Client: What is the target, and where does the binder sit?

Consultant: It is a thioredoxin from Nautiliaceae. The site is an exposed strand and a neighbouring helix near its C-terminus, met by a strand and a helix of a 65-residue minibinder. All structures and binding effects here are computed, not measured.

Client: Here is the target: MKYILTFILIIFIAGCSKNTKPAENHQNIETNQSQQKKPQKENDIIKITFDNFTLKFKENKLIYPKTKTVILFDNNSSYSKAQELVLKKLNVKYYKTDSAYLEKYFNIQYYPTIIVLDKNKTVKYENFTPYEILKAEGF

And the starting binder, our baseline until something beats it: MSIKVVYLDDGEMPVAVLENGITLVRSDDLDDAIRFARILAKYRGEDAFIVYDEDGNETIRYLNQ

In silico complex, binder last:
Amino acid sequence: MKYILTFILIIFIAGCSKNTKPAENHQNIETNQSQQKKPQKENDIIKITFDNFTLKFKENKLIYPKTKTVILFDNNSSYSKAQELVLKKLNVKYYKTDSAYLEKYFNIQYYPTIIVLDKNKTVKYENFTPYEILKAEGF
Amino acid sequence: MSIKVVYLDDGEMPVAVLENGITLVRSDDLDDAIRFARILAKYRGEDAFIVYDEDGNETIRYLNQ
């Protein structure tokens, strides 16, 4: 339990029971109500921001960024720090995170872990990956 | 051989590259996994790795393939 997410478990309990009602703070007698068939999509988008970068999710599915995106999952261990130094040596633009939402979505089980999002594909590098291997992978 | 490409029952990233039973890469694209496995084998000084298809059939891949 110590290195399993004890504090993350609690979050679900606190969020569930009370504020279910969005405050319908005003009726909108929209004159064009019958014309809008697509107004629900804003409520379905979840945004996760980290390291000045934002990933978006619709209906619990990642909306892939338009550009190749490298994400480092880092738990402040010595191995995570070593992985970050490798990425810096490669001169790779990357975004660092420990977001619980992203860890659950990508099923992050090891640190460090690198996620690469490119052309609607996801690649996950688990555990420390040496410089020469990442360089050969095109980092 | 210590390096293997396998299919795991893991939703959106079913292909894995294993080294001595430890997962190093997950992907949804077999060709990406094979490319990584070749790079890993070269880095380790191995001359081949094993690929298992979705049905579990084994194929040996040599690095010069």

In the binder's helix, F36 rests against target Y125, I133 and E137. Is F36S a help, a hindrance or neither?

Consultant: A predicted hindrance, with no reliable docking. Serine is probably too small and polar to cover that patch.

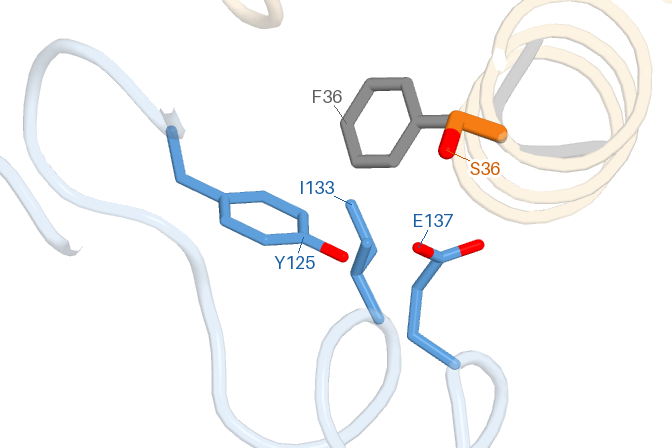
F36S overlaid on the baseline pose by target Y125, I133 and E137, with the old side chain gray, the new orange and target residues blue. In every panel, a dashed line is a polar contact in that particular model; the text counts only contacts that most of the models share.

Client: Binder loop residue M13 lies against target T122 and K124. Would M13L compromise the hold?

Consultant: Unlikely; the predicted hold tightens greatly, making this the baseline. Leucine touches the same pair, so contacts don't explain the gain. Its lower flexibility may help.

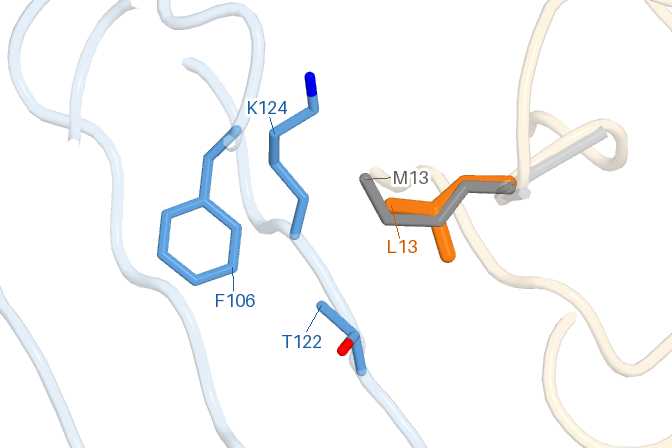
M13L beside target F106, T122 and K124.

Client: Y43, in the binder's helix, meets target P130, E132 and I133. Should I expect Y43H to boost binding?

Consultant: No, expect a decline. Histidine keeps E132 and I133 but misses P130, perhaps because its ring is smaller. Binder E12 also loses its salt bridge to target K61.

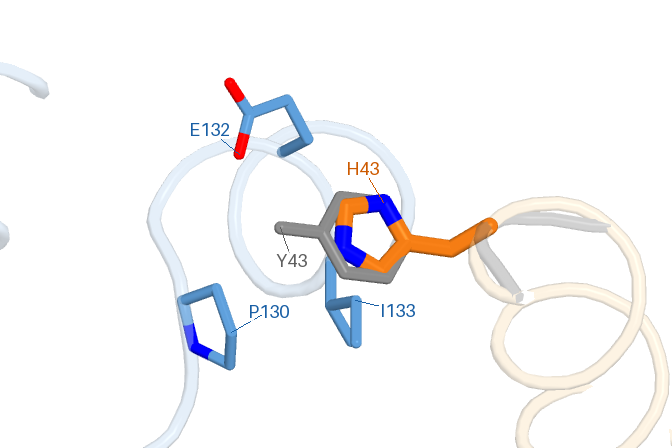
Y43H by target P130, E132 and I133, with the old binder overlaid on the new pose.

Client: L13 touches target T122 and K124, while the binder's helical I39 touches target I133, A136 and E137. Does L13F/I39K bind less well than the baseline?

Consultant: Yes, far less well in the prediction, with no dependable pose. Lysine may put charge on a greasy patch, or phenylalanine may crowd the loop; this round can't separate them.

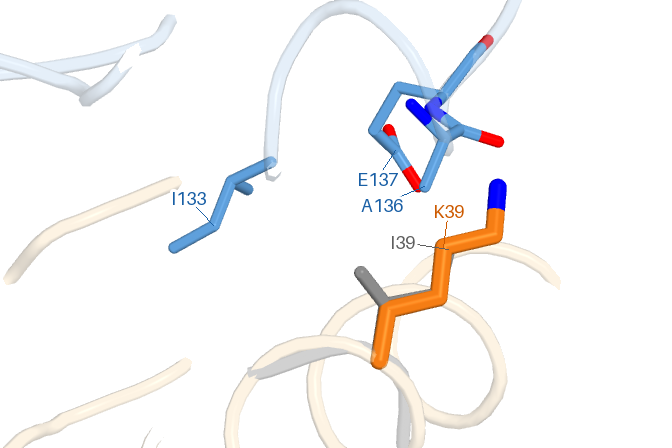
I39K overlaid on the baseline pose by target I133, A136 and E137.

Client: Does I39Y alone, facing those same three helix residues, leave binding intact?

Consultant: No, it impairs predicted binding. Tyrosine retains only A136, and the bridge from binder E12 to target K61 goes. The long ring probably can't nestle where isoleucine does.

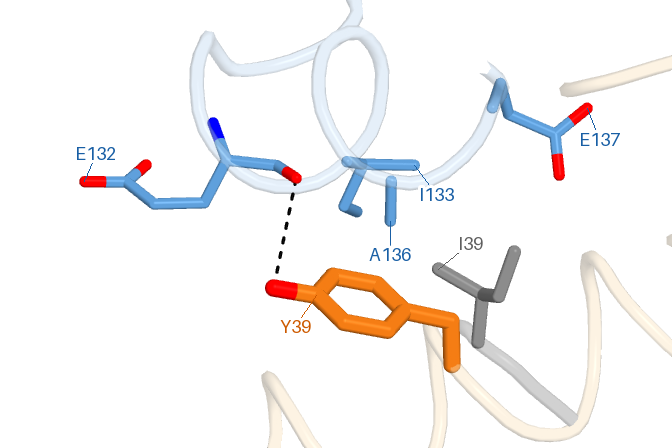
I39Y near target E132, I133, A136 and E137.

Client: Returning to F36 and its target partners Y125, I133 and E137, is F36N a stronger binder?

Consultant: No, it is predicted to be much weaker, without a credible placement. A small polar amide seems a poor substitute for the hydrophobic ring.

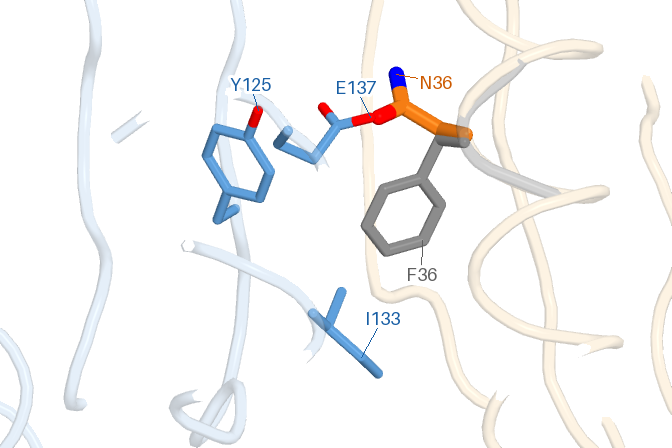
F36N overlaid on the baseline pose by target Y125, I133 and E137.

Client: Binder loop residue D28 grazes target K121 and T122. What is your verdict on D28A/F36Y, which also alters that ring?

Consultant: Neither help nor hindrance in the prediction, so the baseline stays. Y36 keeps all three partners, A28 just brushes T122, and binder R26 gains a salt bridge to target E126. Tyrosine's similar ring seems tolerated, though the two changes could offset each other.

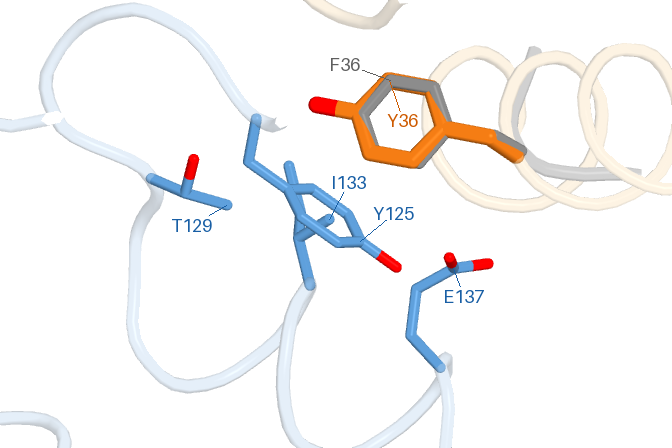
F36Y among target Y125, T129, I133 and E137.

Client: On the binder's strand, R26 leans on target K124 and pairs with its backbone; I39 lies on the target helix. Would R26Y/I39F compromise the hold?

Consultant: Yes, likely severely, and no trustworthy pose emerges. A ring at 39 may fit badly, as tyrosine suggests, but R26Y could also be responsible.

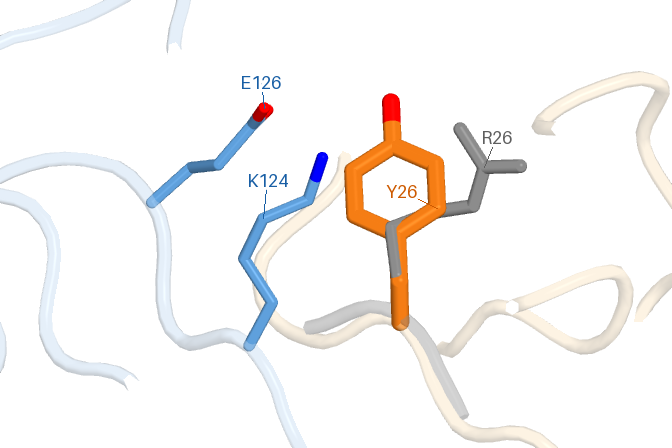
R26Y beside target K124 and E126.

Client: Should I expect a boost from F36W, at the position facing target Y125, I133 and E137?

Consultant: No, expect a steep decline and uncertain docking. Being aromatic seems insufficient; the double ring is probably too bulky.

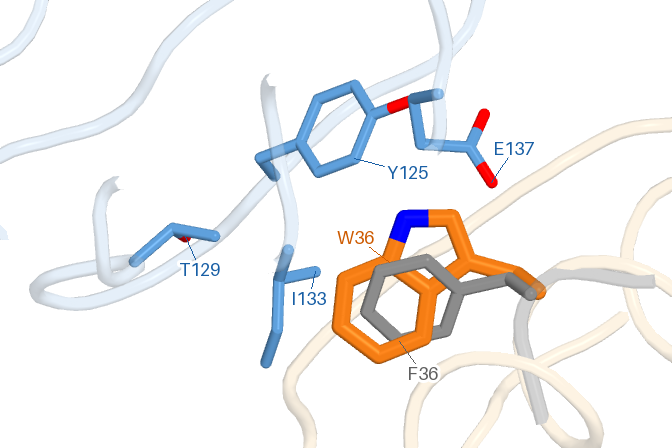
F36W among target Y125, T129, I133 and E137.

Client: Does F36R, in that same spot, bind less well than the baseline?

Consultant: Yes, less well as modelled. Arginine touches target V123, hydrogen-bonds to Y125 and forms a salt bridge with E137, but leaves I133. Target K121 trades its bridges with binder D29 and D32 for one with D28. The new polar contacts apparently can't repay the lost hydrophobic cover.

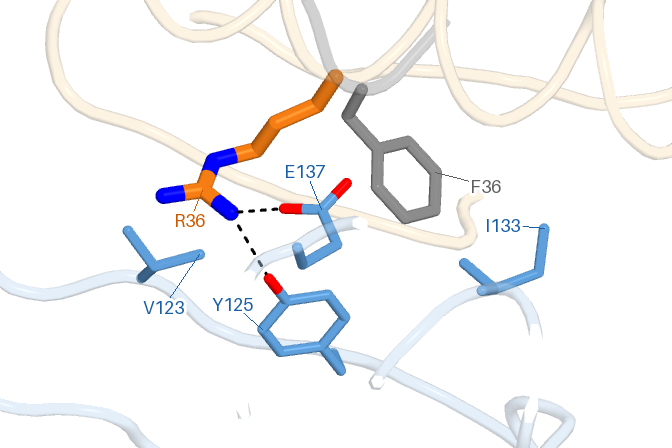
F36R among target V123, Y125, I133 and E137.

Client: Does Y43L, replacing the ring against target P130, E132 and I133, leave binding intact?

Consultant: No, predicted binding suffers badly. Leucine loses P130, and binder I39 slips off target E137. It probably lacks tyrosine's reach and flat face.

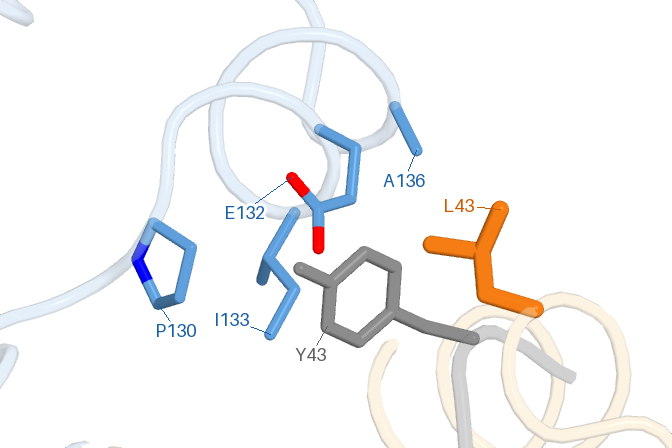
Y43L near target P130, E132, I133 and A136.

Client: Is Y43W, at that same patch, a stronger binder?

Consultant: No, it is predicted to be weaker. Tryptophan also holds E132 and I133 without P130, suggesting that shape matters as well as size.

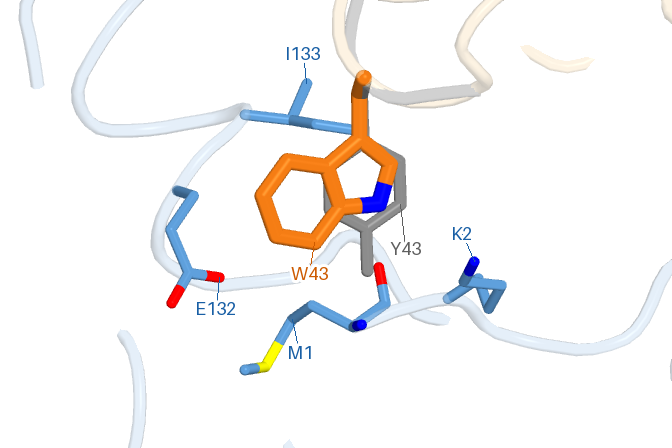
Y43W near target M1, K2, E132 and I133, with the old binder overlaid on the new pose.

Client: Binder strand residue L24 makes a backbone hydrogen bond with target E126, and F36 covers target Y125 and I133. How do you judge L24V/F36M?

Consultant: A major predicted hindrance, leaving the pose unresolved. Methionine lacks the flat ring and valine might disturb the strand, but neither can be singled out.

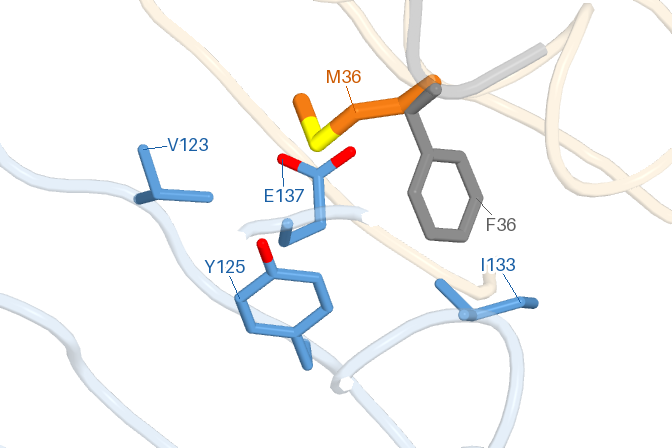
F36M among target V123, Y125, I133 and E137.

Client: Would F36L alone, facing target Y125, I133 and E137, compromise the hold?

Consultant: Yes, the predicted hold weakens sharply, with no convincing docking. Hydrophobicity alone seems inadequate; the patch appears to need phenylalanine's shape.

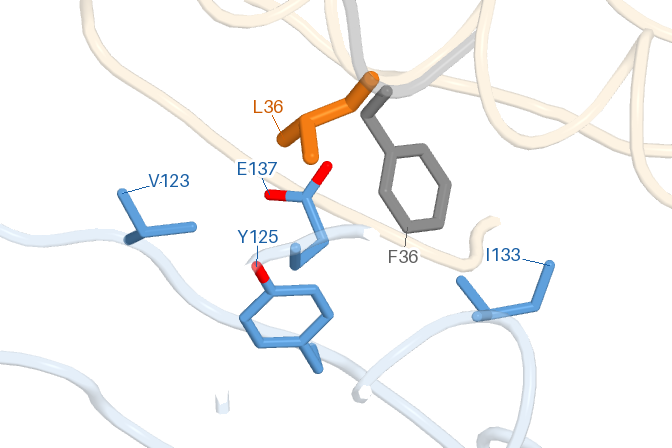
F36L among target V123, Y125, I133 and E137.

Client: On the binder's strand, T23 hydrogen-bonds to target N127 through a backbone contact, and R26 pairs with target K124. Should T23S/R26Q boost binding?

Consultant: Yes, a boost is likely, and this becomes the baseline. Those contacts persist, both new residues hydrogen-bond to target E126, and Q26 also rests against it. Removing a positive charge beside K124 may help too, but the credit can't be divided.

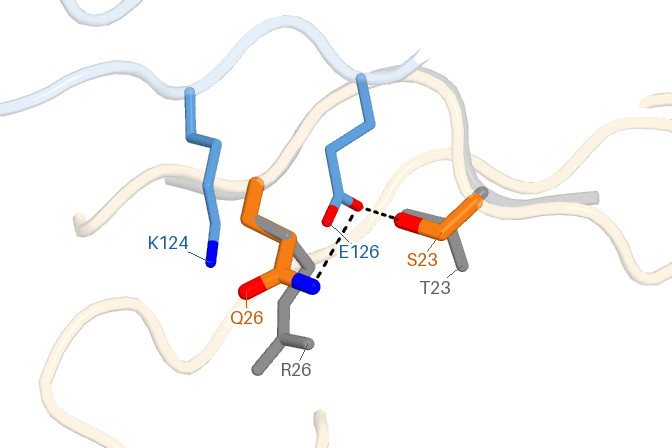
R26Q and T23S beside target K124 and E126.

Client: Binder strand residue S27 only skims target T122 and V123. Does S27A bind less well than the baseline?

Consultant: No, it is predicted to bind far better and is kept. Alanine itself still makes little contact, but the pose shifts. Binder D28 gains a hydrogen bond to target Y64 and backbone pairing with T122, while binder D32 settles against target V123. Dropping the hydroxyl may let the strands pair further along.

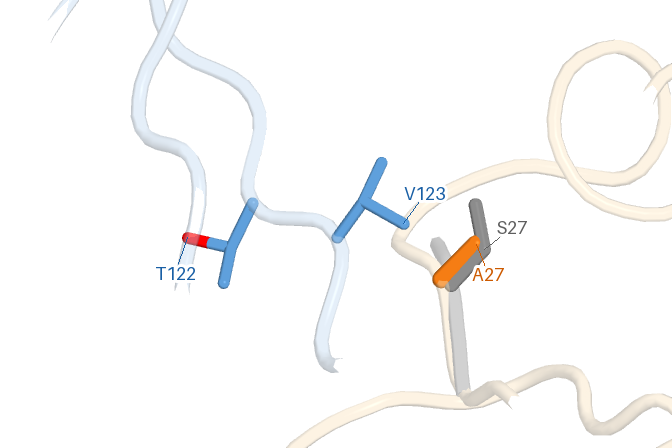
S27A beside target T122 and V123.

Client: Which design comes out best?

Consultant: M13L/T23S/R26Q/S27A, with a confidently modelled interface and predicted binding far above the start: MSIKVVYLDDGELPVAVLENGISLVQADDLDDAIRFARILAKYRGEDAFIVYDEDGNETIRYLNQ

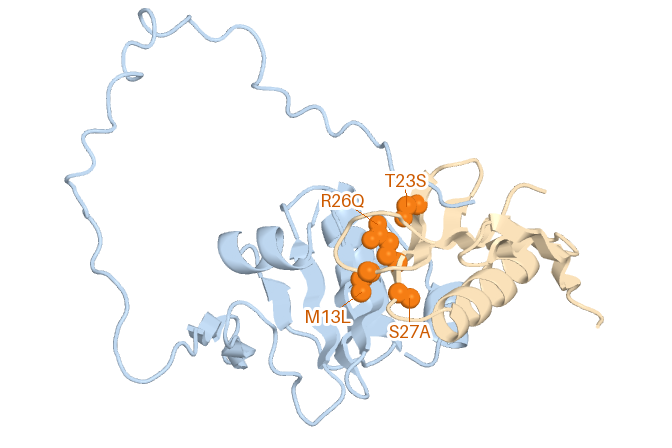
The final complex, with the target pale blue, the binder pale orange and the changed side chains as orange spheres.

Client: So what does this target want from a binder?

Consultant: The predictions favor a strand whose positions 24, 26 and 28 pair backbones with target E126, K124 and T122, with V25 against target Y125. They favor leucine at binder 13, alanine at 27, and serine at 23 together with glutamine at 26 to engage target E126. In the final model, binder D29 and D32 form salt bridges with target K121, and binder R35 with target E137.

On the binder's helix, they favor closely fitting side chains around target I133: phenylalanine or possibly tyrosine at 36, isoleucine at 39, and tyrosine at 43, reaching target P130. They argue against small polar residues, arginine, leucine or tryptophan at 36, a bulky ring at 39, and histidine, leucine or tryptophan at 43.